Researcher: The starting design is an 87-residue minibinder: MRELSPEARRRRAELKRRAEERRERGYDEEEFIRIVREYLADGDAEGLLELLDEAEEDGYPIGDLIDQVRSMSPEEFDDFLRDPGLL

Its target is citrate lyase holo-[acyl-carrier protein] synthase from Eubacteriales, possibly one domain of it: MTEHPITLQELLDSREKRAQKQRMLLDQHDGVLVSVTLNIPGPVKDKPAYREALKVGMELLAEKISAEQILYREEKFLSTGAEGYLMITGMQPEEVKRVTVEIEDTTPLGRIFDMDVLSEKGSISRSNLGMPGRRCLLCGEAAKVCARSQSHPMELLLAEINRILSKFF

The two are predicted to dock like this:
């Protein structure tokens, strides 16, 4: 697979299309949507290991949810990054968010996942549930604090992501 | 880089107001991206970076956008300038 650094136009298009997909799924189904992406810094968003990581995240979610509760499941593997969609019935958004946080915080690849939980009321965050924010891959401080201060070069973040992924793929 | 046209300066004020209204009503990804595109179409890199910095402080997941915008050359910004016949 040849690496493809994405442009700003491609990034904007992908974010817009993802938001449109989320809205369409929420309009088409009465439930809670989990929208899965990967926290990959830099312009290269698509590699074989990233695609496999997305599949693992989707399977971890599906294992926590009864098959009868899954209304819709899709995995998209794009040059702009892997995207996963899981529409769930019979659970409140807060319950679904606790599942996604458990996966993000306790599984080996969890720190790479970004599992966004959406409903007709909008997105639900860790802070809405009184939970601690995500942690930096490198130092263990709050991830937003590290990102805002630019405490770590992108190359070090990518190296850690690659180290984590190399254990599985 | 470029001085903004008088029209672009007026649009900067309008876009900032729209972005502030959206912050008060909650995050809407599609509207936010539309606002970003309008800053780009006006060639207003300074205004765009201010918008993105404020959104990041509010916790929006836009670090990838900030990184891309900060790395752009003037020539790359030209790709977004308005073309009255092609919109």
């Amino acid at each position: 697979m040849t690496e493809h650094p994405i442009t700003l136009q491609e990034l904007l298009d992908s974010r817009e299309k993802r938001a449109q997909k989320q809205r369409m799924l929420l309009d088409q189904h009465d439930g809670v949507l989990v929208s899965v992406t990967l926290n990959i810094p830099g312009p290269v968003k698509d590699k074989p290991a990233y695609r496999e990581a997305l599949k693992v995240g989707m399977e971890l979610l599906a294992e926590k949810i009864s098959a009868e509760q899954i209304l819709y499941r899709e995995e998209k593997f794009l040059s702009t990054g892997a995207e996963g969609y899981l529409m769930i019935t019979g659970m409140q958004p807060e319950e679904v968010k606790r599942v996604t946080v458990e996966i993000e915080d306790t599984t080996p690849l969890g720190r790479i996942f970004d599992m966004d939980v959406l409903s007709e009321k909008g997105s639900i965050s860790r802070s809405n549930l009184g939970m601690p924010g995500r942690r930096c891959l490198l130092c263990g401080e709050a991830a937003k604090v590290c990102a805002r201060s630019q405490s770590h070069p992108m190359e070090l973040l990518l190296a850690e992501i690659n180290r984590i992924l190399s254990k599985f793929f | 880089m470029r001085e903004l046209s008088p029209e672009a300066r007026r649009r900067r004020a309008e876009l900032k107001r729209r972005a502030e209204e959206r912050r008060e009503r909650g995050y809407d990804e599609e509207e936010f991206i539309r606002i970003v595109r309008e800053y780009l179409a006006d060639g207003d890199a300074e205004g765009l970076l201010e918008l993105l910095d404020e959104a990041e402080e509010d916790g929006y997941p836009i670090g990838d956008l900030i990184d891309q915008v900060r790395s752009m050359s003037p020539e790359e910004f030209d790709d977004f300038l308005r073309d009255p016949g092609l919109l």

How does the binder sit?

Modeller: Mainly, its helices 2 and 4 lie against one target helix. Binder I33, V36, L40, L65, V69, M72 and F80 cover target L8, L11 and L12. Around them, binder E29 and D64 form salt bridges with target R15, binder E30 with target R23, and binder R37 with target D13 and E16. All structures and binding effects here are computed estimates that experiments would have to confirm.

Researcher: What does E29Q/R70A do to the binder?

Modeller: E29, in helix 2, pairs with target R15 and rests against A19, while R70, in helix 4, grazes target Q150. The variant is predicted to bind much more weakly, with no reliable pose. Losing the salt bridge may contribute, but either mutation could be responsible.

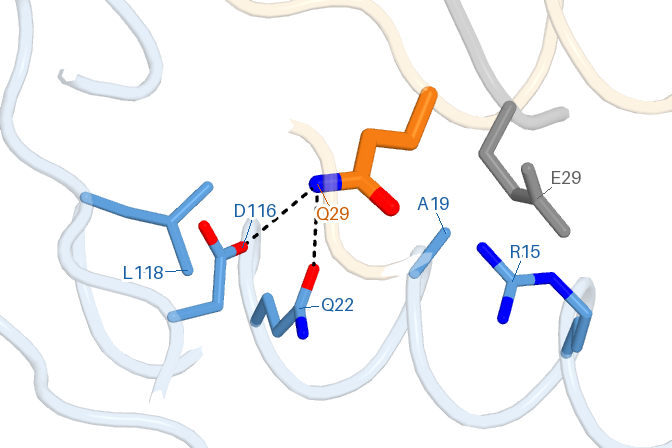
Binder E29Q near target R15 and A19, with the old side chain gray, the new one orange and target residues blue. Only one of the repeated predictions is pictured each time, with dashes for its possible hydrogen bonds; the discussion ignores those that don't recur across predictions.

Researcher: And L65I/F80I?

Modeller: L65, in helix 4, touches target L11, L12 and R15; F80, in helix 5, touches target L8 and Q9. Predicted binding is about the same, so the starting design remains the current lead. I65 keeps L12 and R15, while I80 makes no lasting contact, suggesting that some of this packing is dispensable.

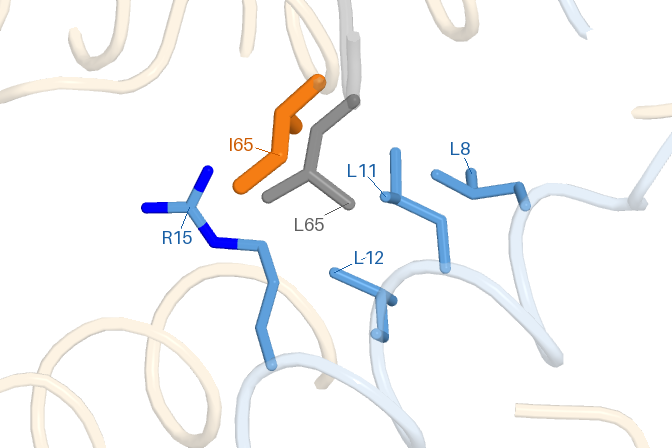
Binder L65I among target L8, L11, L12 and R15.

Researcher: What about E29D/L65Q?

Modeller: This shortens the acid paired with target R15 and makes the side chain against target L11 and L12 polar. The design is predicted to bind far more weakly and has no dependable placement. Burying an amide among leucines is probably costly, and aspartate may reach R15 poorly.

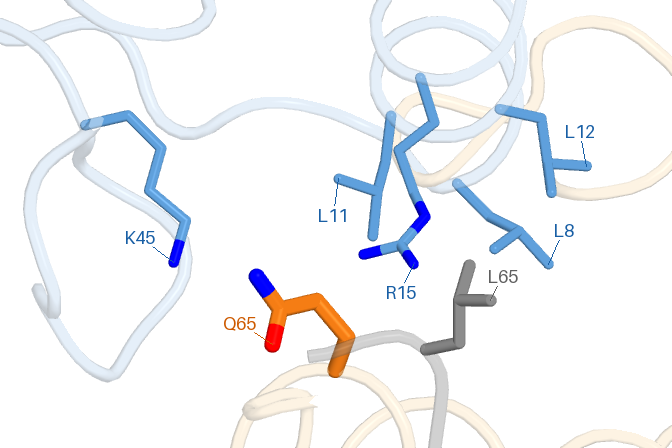
Binder L65Q, overlaid on the earlier pose, near target L11, L12 and R15.

Researcher: How does R37H/L40V fare?

Modeller: Both sit in helix 2, where R37 lies across target L12 and pairs with D13 and E16, and L40 touches target L8. The prediction is much weaker binding, without a clear pose. Histidine is shorter and mostly neutral, so it probably cannot bridge both acids, and valine may fall short of L8.

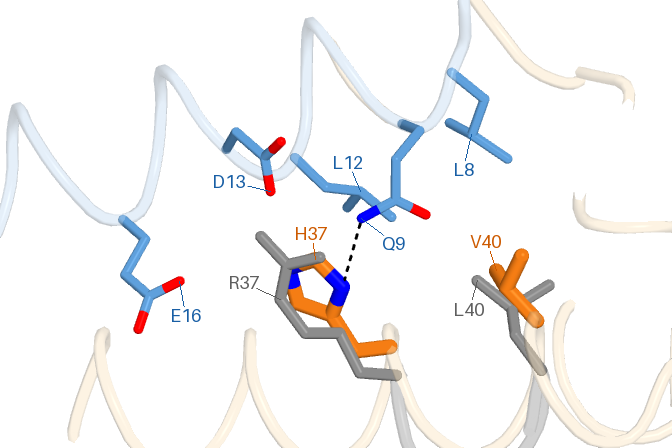
Binder R37H/L40V beside target L8, L12, D13 and E16.

Researcher: What happens with I33M/D64W?

Modeller: I33, in helix 2, contacts target L12 and R15; D64, in helix 4, touches target L11 and pairs with R15. This variant is expected to bind much more weakly, and its placement is uncertain. A bulky ring may be a poor substitute for an acid beside positive target residues, though methionine could also disturb the packing.

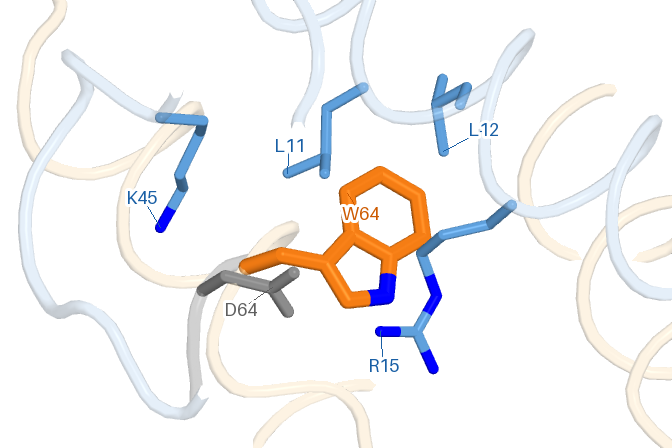
Binder D64W, overlaid on the earlier pose, near target L11, R15 and K45.

Researcher: And the trial with V36A/R70H?

Modeller: V36, in helix 2, rests on target L12, and R70 only brushes target Q150. The pair is predicted to bind more weakly. The pose shifts: H70 meets target Q150 and hydrogen-bonds to the A147 backbone, and binder S71 reaches target M154. A36 still touches L12, but binder I33 and V69 lose target L12 and L8 respectively, which may outweigh the gains.

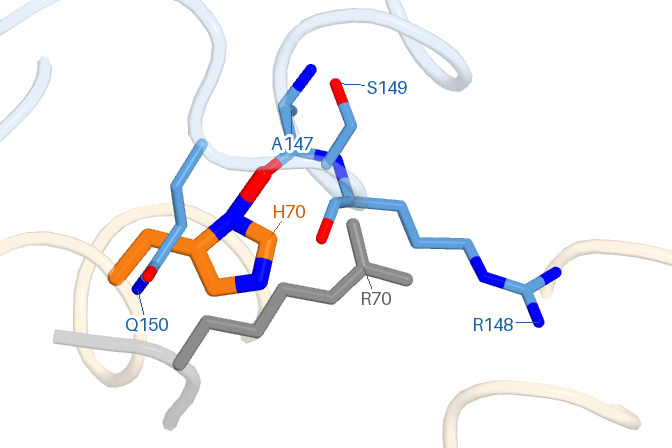
Binder R70H near target A147 and Q150, with the old binder overlaid on the new pose.

Researcher: What comes of E29Q/F80E?

Modeller: It neutralizes the partner of target R15 and replaces the ring on target L8 and Q9 with an acid. Binding is predicted to be weaker. Q29 hydrogen-bonds to R15, and E80 to the backbone of L8 and Q9, perhaps without repaying the lost salt bridge. Since E29Q retains a pose here, it seems insufficient to explain the larger drop with E29Q/R70A.

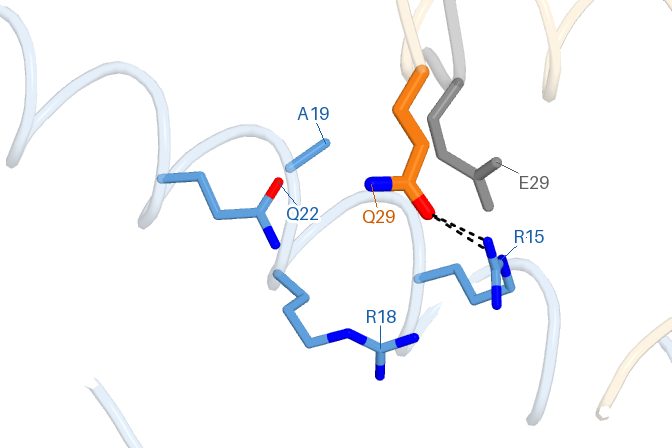
Binder E29Q beside target R15, R18, A19 and Q22.

Researcher: How about E30A/E56P?

Modeller: E30, in helix 2, pairs with target R23 and touches A19 and Q20; E56, in helix 3, has no lasting target contact. The variant is predicted to bind far more weakly, and no trustworthy pose emerges. Alanine cannot form the salt bridge and proline may distort the helix, so either could matter.

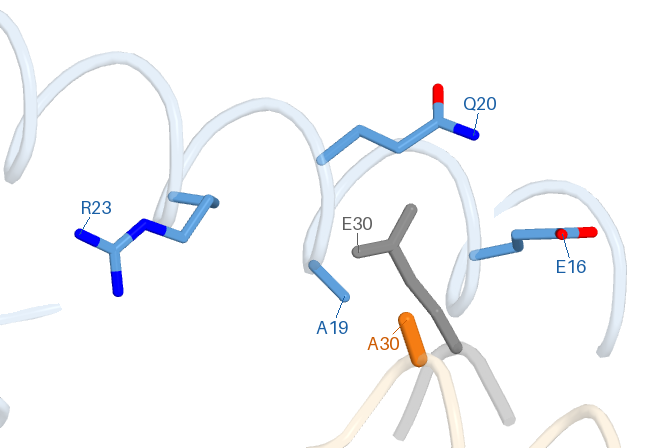
Binder E30A near target A19, Q20 and R23.

Researcher: And E56V/D64S?

Modeller: E56 has no regular target partner, whereas D64 meets target L11 and R15. Much weaker binding is predicted, with the placement unresolved. The binder may need an acid at 64, although valine's low helix propensity could also count.

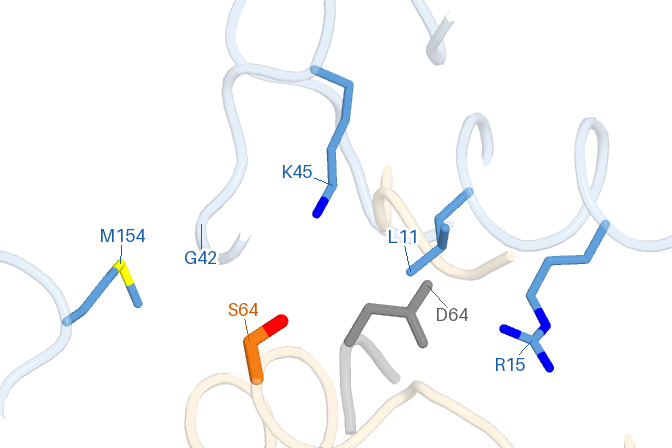
Binder D64S, overlaid on the earlier pose, near target L11, R15 and K45.

Researcher: What does E30R/R37N do?

Modeller: It replaces the acid paired with target R23 and the base paired with target D13 and E16. The design is modelled as binding much more weakly and lacks a convincing pose. R30 plausibly repels R23, while asparagine offers the acids no opposite charge. The starting design is still the current lead.

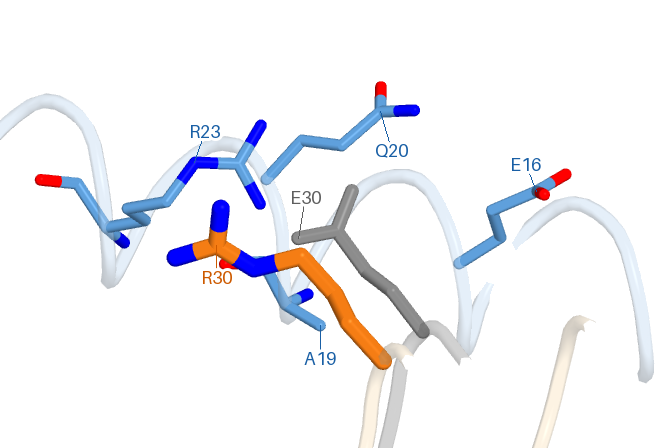
Binder E30R, overlaid on the earlier pose, near target E16, Q20 and R23.

Researcher: What about E56D/I62A?

Modeller: E56 makes no sustained contact, and I62, in a loop, just grazes target R15. This variant is predicted to bind much more tightly and becomes the current lead. D56 only brushes target R148 and A62 has no stable contact, so their own contacts do not explain it.

Elsewhere, binder D64 switches from target R15 to K45, binder Y60 hydrogen-bonds to target R15, and binder Q68 gains target T7, while binder I33 and V36 lose some packing. The interface may settle differently, but neither mutation can be credited alone.

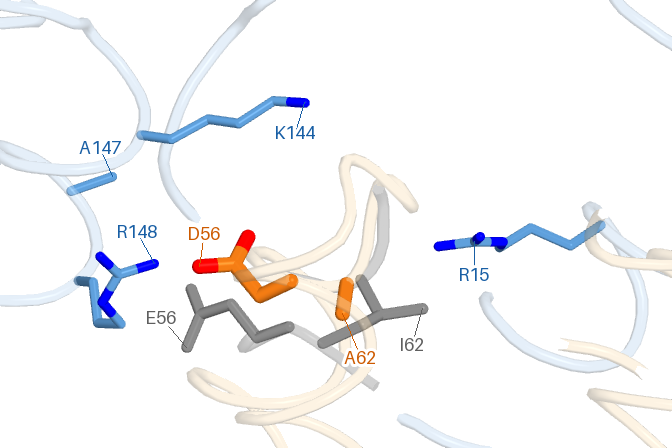
Binder E56D/I62A with target R15, K144, A147 and R148.

Researcher: On that current lead, how does L40F/Q68A fare?

Modeller: L40 touches target L8; Q68, in helix 4, lies against target T7 and L8 and hydrogen-bonds to the backbone of I6 and L8. The result is predicted to bind far more weakly. Both new residues touch L8, but alanine cannot make those hydrogen bonds, and binder E29 loses its salt bridge to target R15. Both losses could contribute.

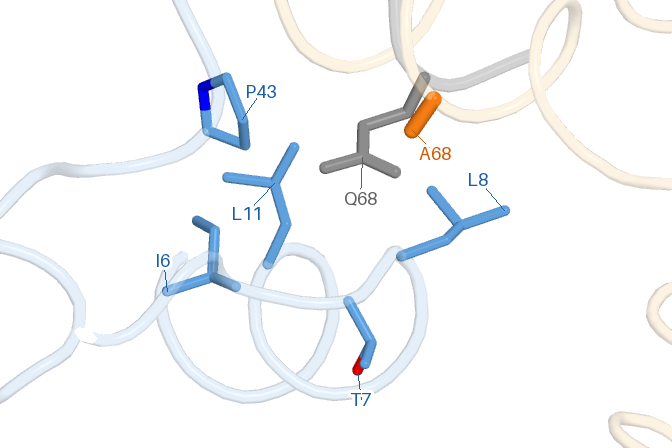
Binder Q68A beside target I6, T7 and L8.

Researcher: And E30L/L40A?

Modeller: In the current lead, E30 touches target A19 and pairs with R23, while L40 covers target L8. Predicted binding is weaker. L30 lies against target E16, A19 and Q20 without a salt bridge, A40 loses L8, and binder D64 returns from target K45 to R15. The new packing may only partly compensate.

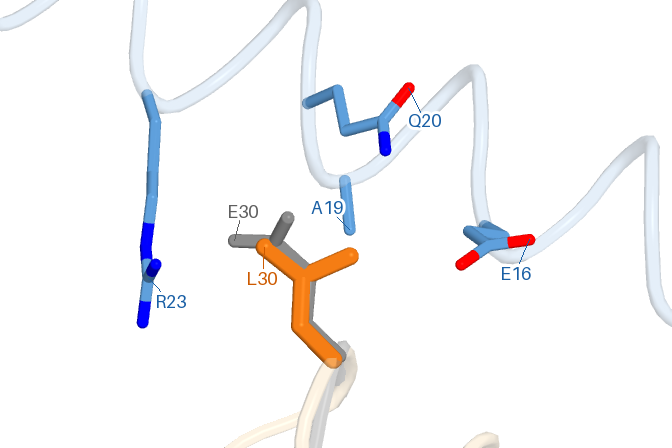
Binder E30L among target E16, A19, Q20 and R23.

Researcher: What happens with Q68Y/V69W?

Modeller: Q68 bonds to the target backbone at I6 and L8, and its neighbour V69 skims L8. The variant is expected to bind much more weakly. Both rings contact L8 and Y68 keeps that backbone bond, but the I6 bond goes, as does binder D64's pairing with target K45. Two large rings may crowd this patch.

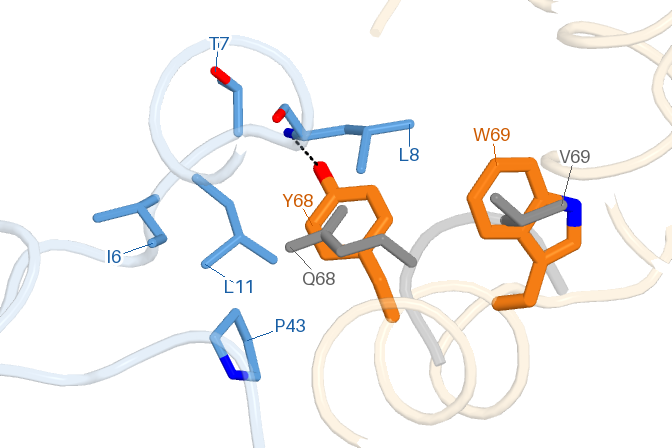
Binder Q68Y/V69W near target I6, T7 and L8.

Researcher: How about E57Y/D64G?

Modeller: E57, in helix 3, rests against target R148, and D64 pairs with target K45. Here the prediction is far weaker binding. Y57 keeps R148 and its backbone hydrogen-bonds to target K144, while G64 scarcely reaches target L11. Losing the acid fits the other trials at 64, though glycine may also loosen the helix and E57Y may share the cost.

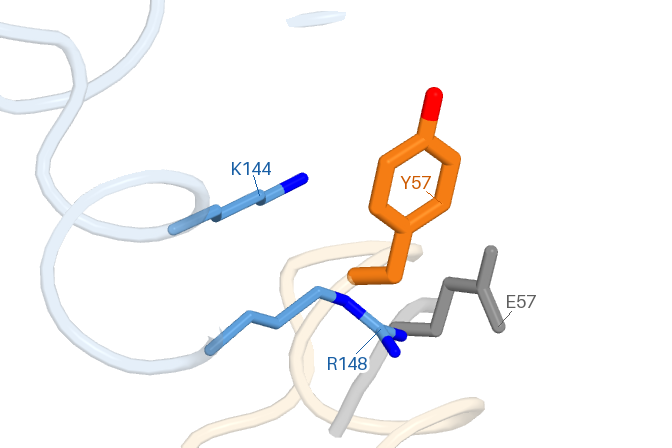
Binder E57Y beside target K144 and R148.

Researcher: What does E29K/D58S do?

Modeller: E29 touches target A19 and pairs with R15; D58, in helix 3, has no persistent target contact. The design is predicted to bind much more weakly and cannot be placed reliably. Repulsion between lysine and R15 is a likely contributor, though D58S is not tested alone.

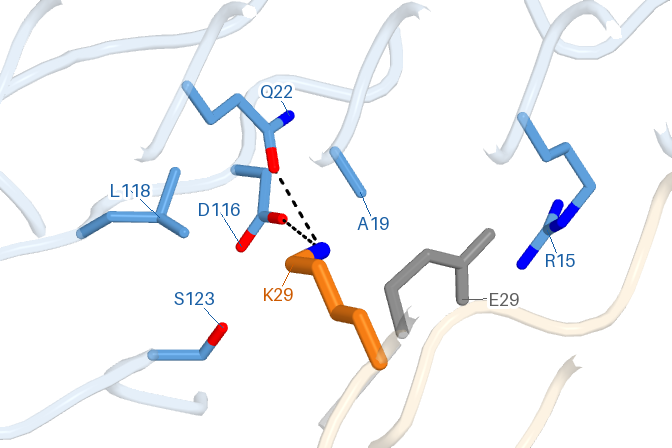
Binder E29K near target R15, A19 and Q22.

Researcher: And R22Q/D67W?

Modeller: Neither R22, in helix 1, nor D67, in helix 4, contacts the target consistently. The variant is predicted to bind more tightly and becomes the current lead. W67 settles against target P43 and M154, while Q22 still has no lasting contact. Binder I33 regains target R15, and binder Y60 loses its hydrogen bond there. Covering a nonpolar patch with tryptophan is a plausible explanation, but no trial separates the two mutations.

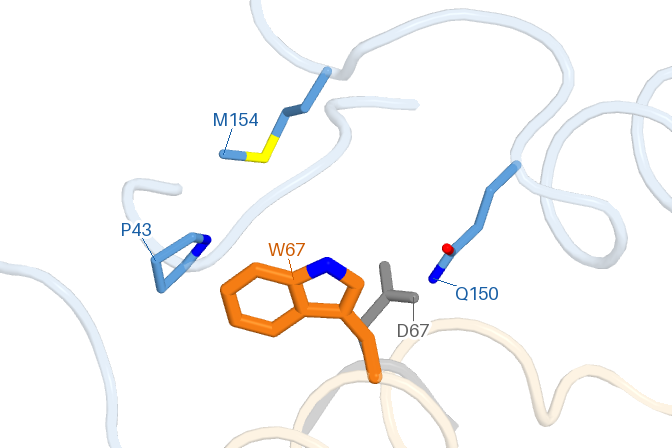
Binder D67W beside target P43, Q150 and M154.

Researcher: Which design is best overall?

Modeller: The one carrying R22Q/E56D/I62A/D67W, which has a confidently modelled interface and is predicted to bind much more tightly than the start: MRELSPEARRRRAELKRRAEEQRERGYDEEEFIRIVREYLADGDAEGLLELLDEADEDGYPAGDLIWQVRSMSPEEFDDFLRDPGLL

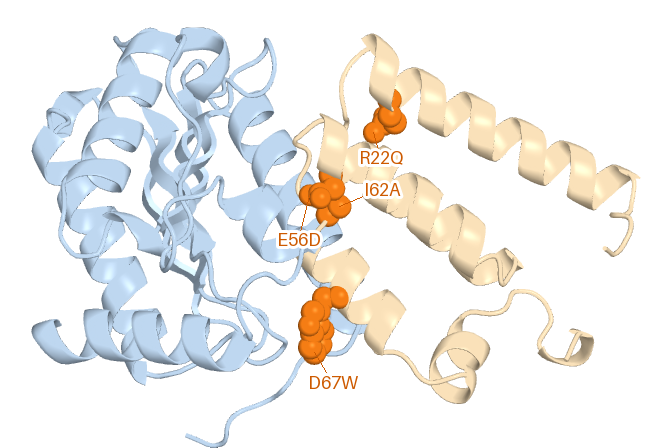
The final complex, with the target pale blue, the binder pale orange and side chains that differ from the start as orange spheres.

Researcher: What does this target want from a binder?

Modeller: Every trial pairs two mutations, so individual preferences are inferred. The predictions favor nonpolar cover for target L8, L11 and L12 from binder I33, V36, L40, L65, M72 and F80, with isoleucines tolerated at 65 and 80.

Around that core, they favor complementary charges: binder E29 for target R15, E30 for R23, R37 for D13 and E16, D56 for R148, and D64 for K45. Glutamine at binder 68 suits the target backbone at I6 and L8, and tryptophan at 67 suits target P43 and M154. A small residue at binder 62 is favored alongside D56.

The predictions argue against removing or reversing the charges at binder 29, 30, 37 and 64, shrinking 36 or 40, making 65 polar, placing large rings at both 68 and 69, or putting proline or glycine into the contacting helices.